Minibinder variants against an HPt domain-containing protein

The target is an HPt domain-containing protein from Bacteroidota, and the sequence used here may be a single domain of it.

Target sequence: MQIMSKNTIEINDFLERHKLEIKSLIEEFDLNIEFSSHDFIEKFIVKFESDYIEMLVKYQKSGQAFRKVHGMMARFLSLNMSNLRIVKTLRKGSENVRGKIDNIKWWMRIN

Starting binder, 66 residues: MTESEKLVEEIREALRTMLRTKKRLKRAGESPSVVRAYMRGSKSAILVLLLELFDVKQEEEARARQ

Folding the sequences together gives this model.
């Protein structure tokens, strides 16, 4: 069984170690009101500025540092929805979610 | 201060400026497409700084080994 790469583990380990602080950032959003992954990431940047820069440096040679780092953060939210008390909202504007960046994930706090 | 340390500081300030400017544009009532275009350009500029940082750090490490 292959173990995750060292780079992936280090960022995921950071997020896990700071899960309570991340939960506090999420609690700043209003209950039952949608927020985007970008909204969360901006709060993360303010709280963990130096660590976020180091995350970007780890993936800079790909030329896609933002995409890779932000994707890992969104994945962390998806894997921890119960602990964070959030749900993924469906972007079903259905017939006309056209022209937008459709890869943006949206969430909502519950309870 | 090494050149790589100067670049890290430039990246830090660019991130701070990006977030501040996004907030200012939204408060001014700018359309979402204007805000999105600003964010895209700002991120592209930061990516250039990150690539420069990689090159500079490689050069600094090479000189330190001489």
């Amino acid at each position: 069984m292959q173990i995750m790469s060292k780079n992936t583990i280090e960022i995921n380990d950071f997020l896990e170690r700071h899960k309570l602080e991340i939960k506090s950032l999420i609690e700043e959003f209003d209950l039952n009101i949608e927020f985007s992954s970008h909204d969360f990431i901006e709060k993360f940047i303010v709280k963990f500025e130096s660590d976020y820069i180091e995350m970007l440096v780890k993936y800079q040679k790909s030329g896609q540092a933002f995409r890779k780092v932000h994707g890992m953060m969104a994945r962390f939210l998806s894997l921890n929805m119960s602990n964070l008390r959030i749900v993924k909202t469906l972007r079903k504007g259905s017939e006309n979610v056209r022209g937008k960046i459709d890869n943006i994930k949206w969430w909502m706090r519950i309870n | 201060m090494t050149e790589s340390e100067k670049l890290v500081e430039e990246i830090r300030e660019a991130l701070r400026t990006m977030l501040r400017t996004k907030k200012r544009l939204k408060r001014a009532g700018e359309s979402p497409s204007v805000v999105r275009a600003y964010m895209r350009g700002s991120k592209s500029a930061i990516l250039v700084l990150l690539l420069e940082l990689f090159d500079v750090k490689q050069e600094e490490e090479a000189r330190a080994r001489q």

The site is mostly helical. It combines the target's hydrophobic and aromatic residues I45, Y52, I53, L56, V57 and F66 with its glutamates E42, E49 and E54, and the binder meets it with two helices. All structures and binding outcomes described here are computed predictions, not measurements.

Each design is made from the working design, meaning the best so far, and compared with it. Target residues are labelled as such, and all others belong to the binder.

1. I11F replaces a helix 1 isoleucine that rests against target I53. Predicted binding is greatly reduced, and the starting binder remains the working design. No reliable pose emerges, possibly because the rigid ring cannot fit where the isoleucine sits.

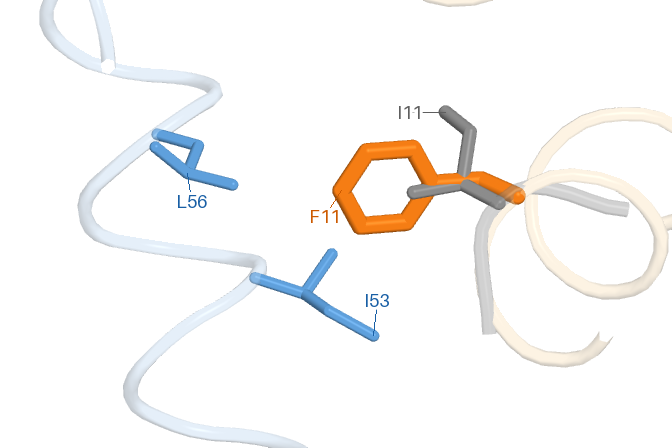
I11F laid onto the earlier design's pose near target I53 and L56, with the old side chain gray, the new one orange and target residues blue. Only one of the repeated predictions is pictured each time, with dashes for its possible hydrogen bonds; the text goes by what most predictions agree on, which may be fewer bonds.

2. K43Q/L50A alters helix 2, where K43 lies against target F66 and L50 against target L56 and V57. The pair reduces predicted binding and is dropped. The complex is not modelled with confidence. Alanine may leave a hydrophobic patch uncovered, but the effects of the two replacements cannot be separated.

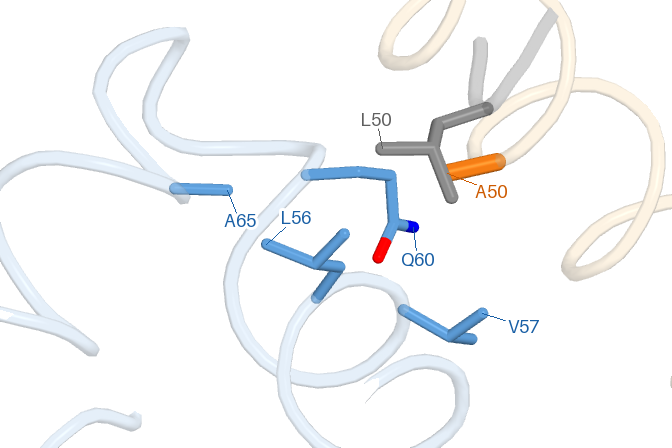
L50A with target L56, V57, Q60 and A65.

3. R12I removes a helix 1 arginine that touches target E49 and I53, forms a salt bridge with that glutamate and hydrogen-bonds to target S50. Predicted binding is sharply reduced. The binder has no dependable placement, probably because a short nonpolar side chain can supply neither polar interaction.

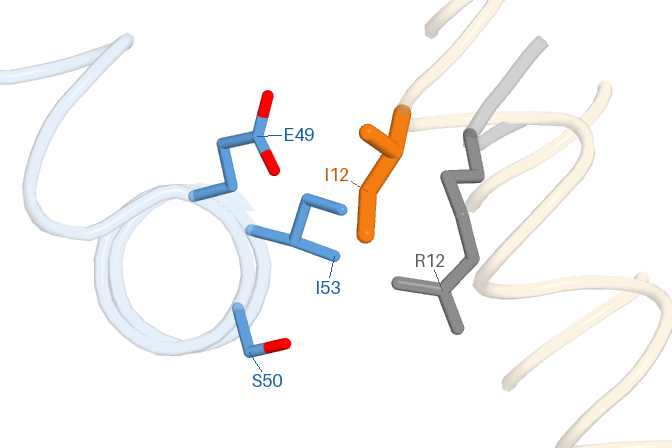
R12I with target E49, S50 and I53.

4. R36L/E61A changes two helix 2 residues, neither in steady contact with the target. Predicted binding is improved, and both replacements enter the working design. The pose shifts and L36 grazes target I101 and D102, while A61 makes no lasting contact. So light a touch does not clearly explain the gain, which could come from either replacement or both.

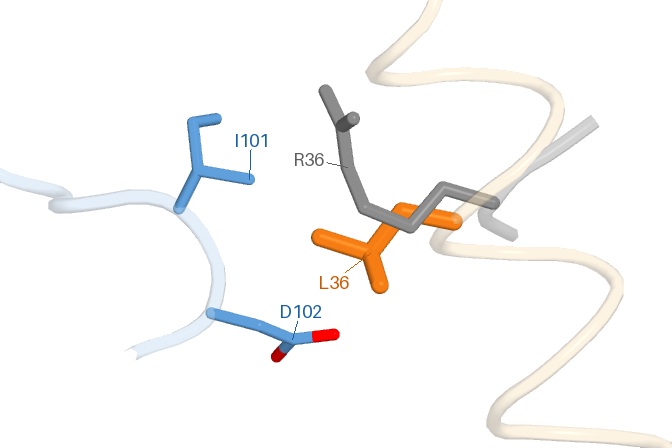
R36L with target I101 and D102.

5. K22D/L50K replaces the helix 1 lysine that forms a salt bridge with target E42, along with the leucine now resting on target L56, V57 and Q60. The result is a large reduction in predicted binding, with no trustworthy pose. Aspartate may repel target E42, and lysine may bring a charge onto a nonpolar patch, so either could be responsible.

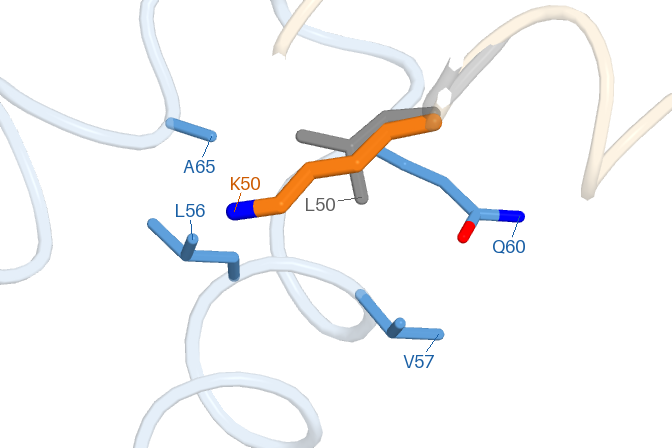
L50K laid onto the earlier design's pose, with target L56, V57, Q60 and A65.

6. R16Y exchanges a helix 1 arginine that lies along target E49 and pairs with its charge. Predicted binding is strongly reduced, and the binder's placement is uncertain. Tyrosine can donate a hydrogen bond but has no positive charge, making loss of the salt bridge a likely cause.

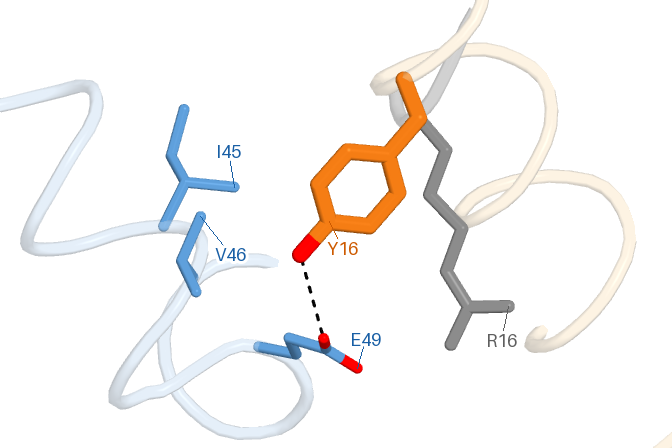
R16Y with target I45, V46 and E49.

7. V8Y/L50Q changes a helix 1 valine that only brushes target I53, plus the leucine covering target L56, V57 and Q60. Together they greatly reduce predicted binding, and no convincing complex forms in the model. Glutamine's polar amide may suit the hydrophobic patch poorly, although this design alone cannot assign the loss.

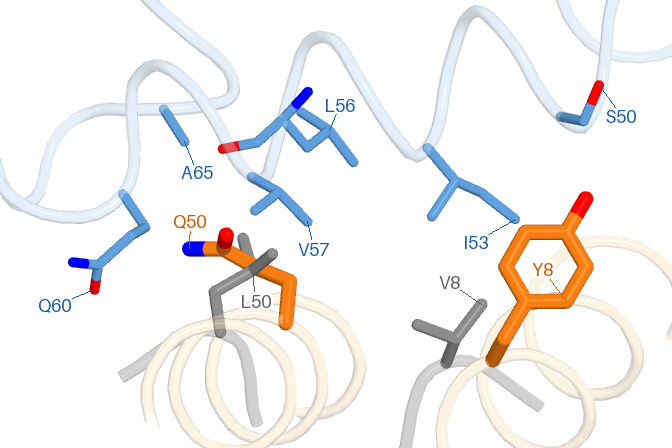
V8Y/L50Q with target S50, I53, L56, V57, Q60 and A65.

8. I11Y puts tyrosine in place of the isoleucine that contacts target I53. Predicted binding is much reduced. As with phenylalanine, there is no reliable pose, which suggests that an aromatic ring is the wrong shape here with or without a hydroxyl.

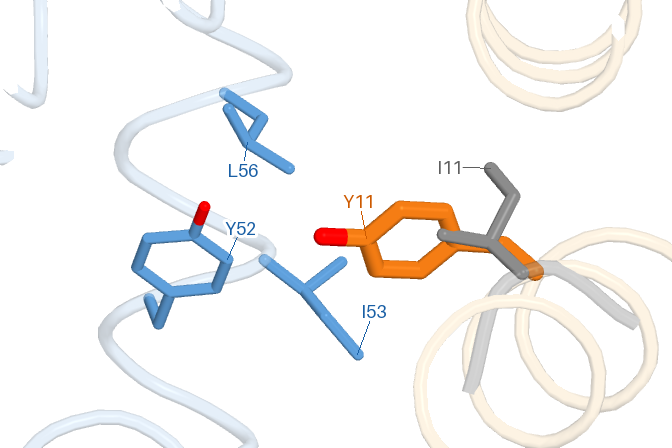
I11Y laid onto the earlier design's pose, with target Y52, I53 and L56.

9. K43M replaces the lysine lying against target F66. A large reduction in predicted binding follows, and the pose is uncertain. The packing contact does not explain this, since methionine also offers a long, flexible chain. Lysine's charge may matter, either beside the aromatic ring or in complementing an acidic site.

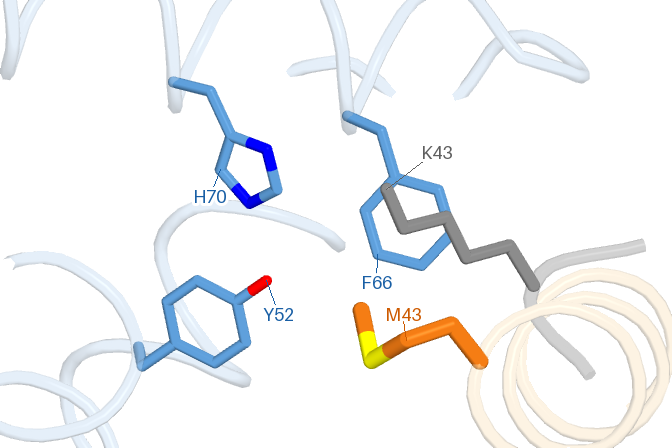
K43M with target Y52, F66 and H70.

10. L50Y changes only the leucine that meets target L56, V57 and Q60. Predicted binding is sharply reduced, with no well-defined complex. The larger, flatter tyrosine probably cannot reproduce leucine's fit against these aliphatic side chains.

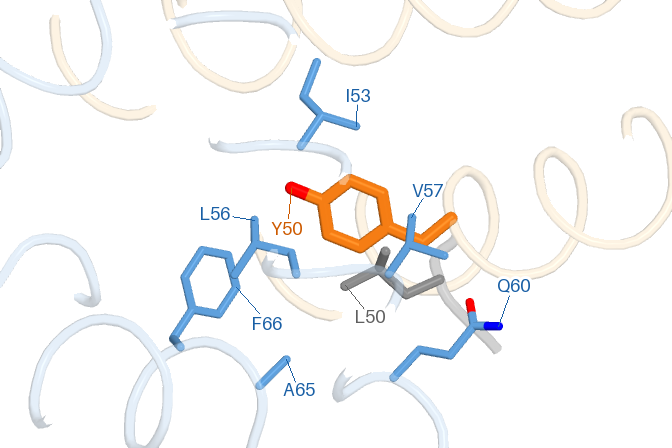
L50Y with target I53, L56, V57, Q60, A65 and F66.

11. L50P places proline at the same position, opposite target L56, V57 and Q60. It greatly reduces predicted binding and leaves the pose unresolved. Proline lacks the backbone hydrogen that helical bonding needs, so it may distort helix 2 as well as remove the leucine's contacts.

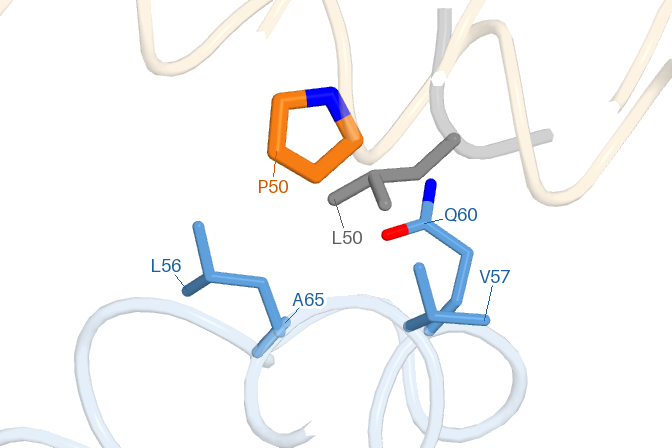
L50P with target L56, V57, Q60 and A65.

12. V8Y, on its own, replaces the valine that lightly touches target I53. Predicted binding is essentially unchanged, and the working design keeps V8. In a shifted pose, Y8 presses against target I53 and hydrogen-bonds to the backbone of target S50. However, R12 loses its salt bridge to target E49 and its hydrogen bond to target S50, and L19 parts from target E42. These gains and losses may cancel. The result also points to L50Q as the main liability in design 7.

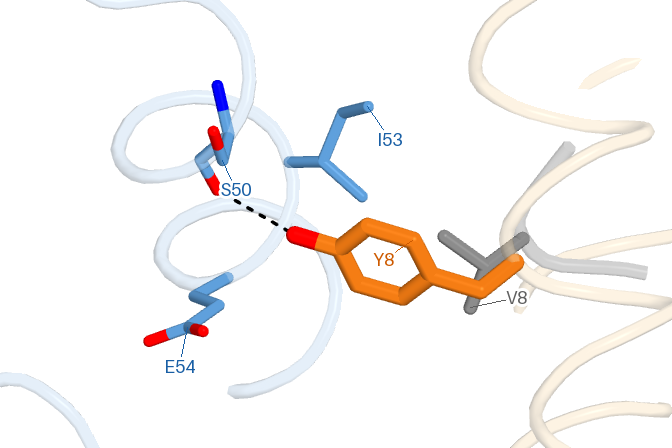
V8Y with target S50, I53 and E54.

13. V56A shortens a helix 2 valine that has no persistent contact with the target. Predicted binding is improved, and A56 joins L36 and A61 in the working design. Alanine makes no steady contact either, so the interface offers no explanation. Its greater preference for helices may help the binder hold its shape.

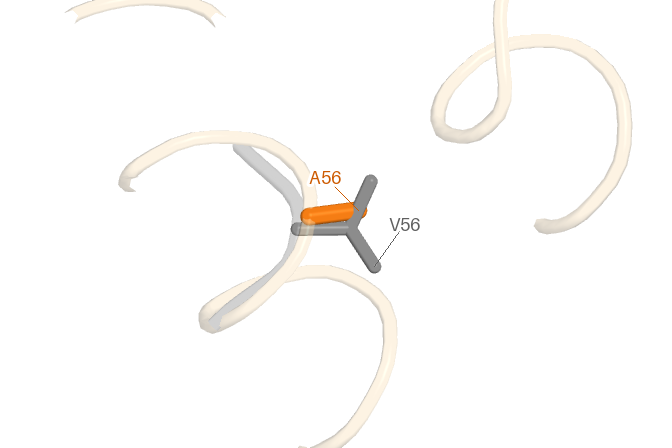
V56A, with no target residue close enough to be drawn.

14. I11Q substitutes glutamine for the isoleucine beside target I53. Predicted binding is strongly reduced. Q11 still touches target I53, while elsewhere L53 takes over from L50 in contacting target V57, and K57 gains a salt bridge with target E54. These additions apparently cannot offset a polar amide at a hydrophobic contact. Taken with the aromatic variants, this suggests that position 11 needs both compactness and nonpolar character.

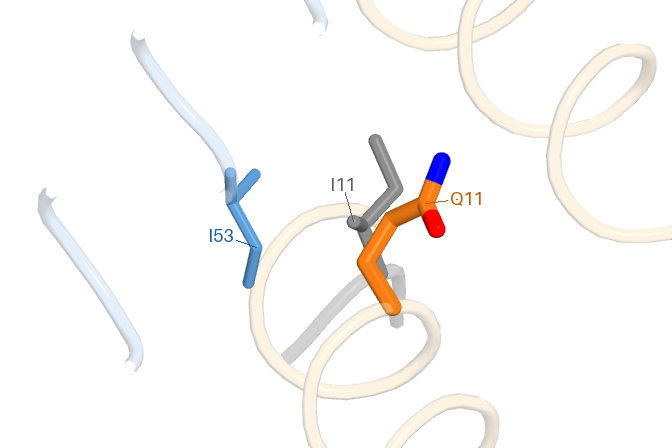
I11Q with target I53.

15. L19I swaps a helix 1 leucine, in contact with target E42 and I45, for its isomer. The reduction in predicted binding is large. The pose moves, and I19 keeps the contact with target I45 but not with target E42. Branching closer to the backbone probably changes the side chain's reach and fit, even though its size is the same.

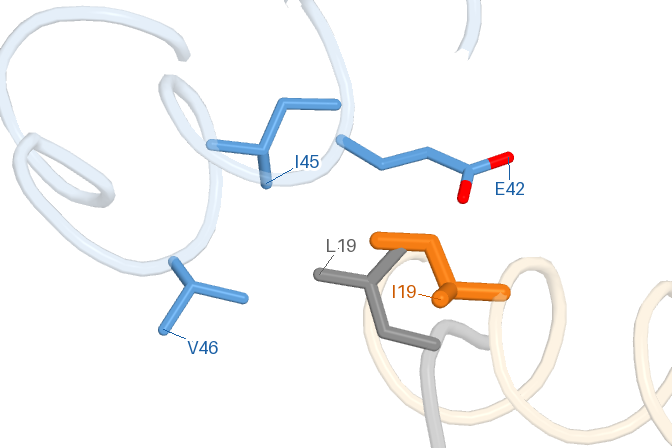
L19I with target E42, I45 and V46.

16. R16Y/I46F replaces the arginine paired with target E49 and a helix 2 isoleucine that sits against target F66. Predicted binding is greatly reduced, and no dependable pose is found. R16Y alone causes a large loss in design 6, so all that can be said of I46F is that it does not rescue it.

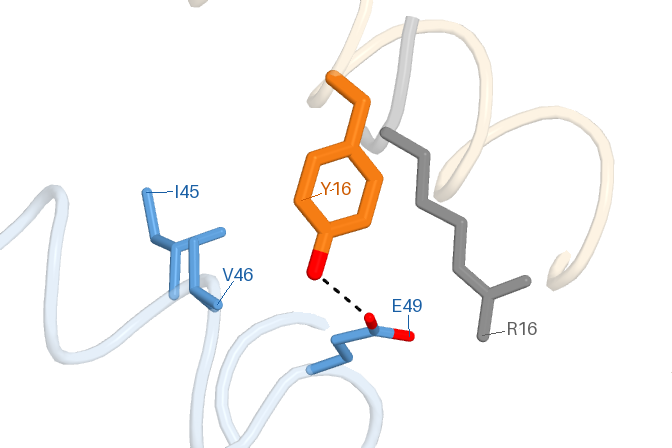
R16Y with target I45, V46 and E49.

17. K57R changes a helix 2 lysine that skims target V57 and Q60. Predicted binding is improved, and this becomes the working design. R57 forms a salt bridge with target E54 as the pose shifts, and R12 gives up its contact with target I53. Arginine's longer reach and broad charged group probably make the glutamate easier to engage.

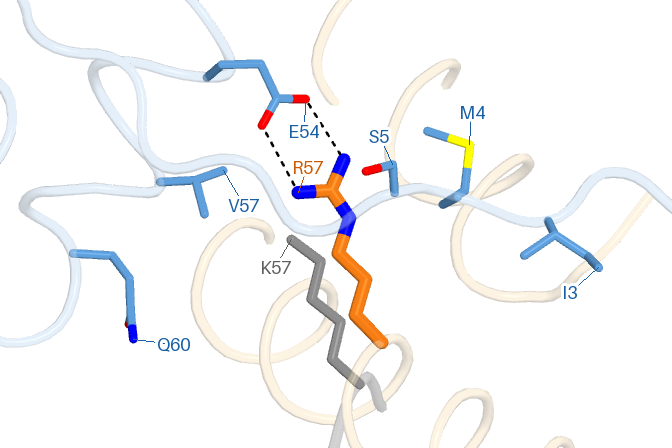
K57R with target I3, M4, S5, E54, V57 and Q60.

Design 17 ranks best overall. It carries R36L/V56A/K57R/E61A, its interface is modelled with confidence, and its predicted binding is greatly improved over that of the starting binder.

Final sequence: MTESEKLVEEIREALRTMLRTKKRLKRAGESPSVVLAYMRGSKSAILVLLLELFDARQEEAARARQ

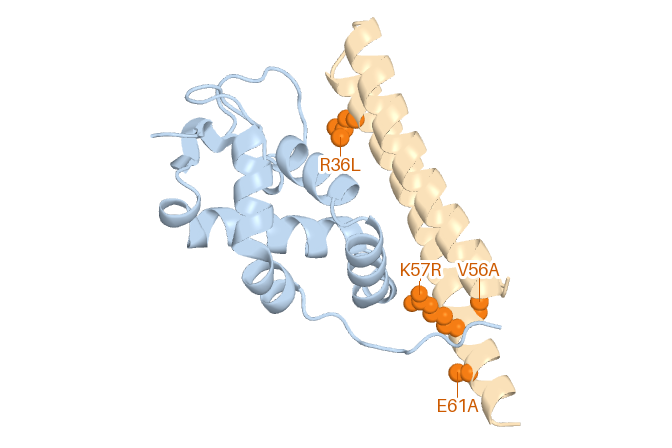
The whole final complex, with the target pale blue, the binder pale orange and the side chains that differ from the start as orange spheres.

Against this target, the predictions favor a closely fitted hydrophobic center flanked by positive charges. The center calls for aliphatic side chains of particular shapes: I11 against target I53, L19 against target E42 and I45, and L50 against target L56 and V57. L15 meets target Y52 and I53, I46 and L47 meet target F66, and F54 meets target Q60 and K61, though none of these binder positions is varied alone. Around the center, the favored pairings are R12 and R16 with target E49, K22 with target E42, and R57 with target E54, with lysine kept at position 43 beside target F66. The evidence for K22 is weaker because it changes only alongside L50. Outside the main interface, the predictions favor A56 and the L36/A61 pair, and position 8 accepts valine or tyrosine.

The changes to avoid, according to the predictions, are aromatic or polar residues at position 11, isoleucine at 19, and uncharged replacements at 12, 16 or 43. Position 50 is best left as leucine, since every design that alters it has reduced predicted binding.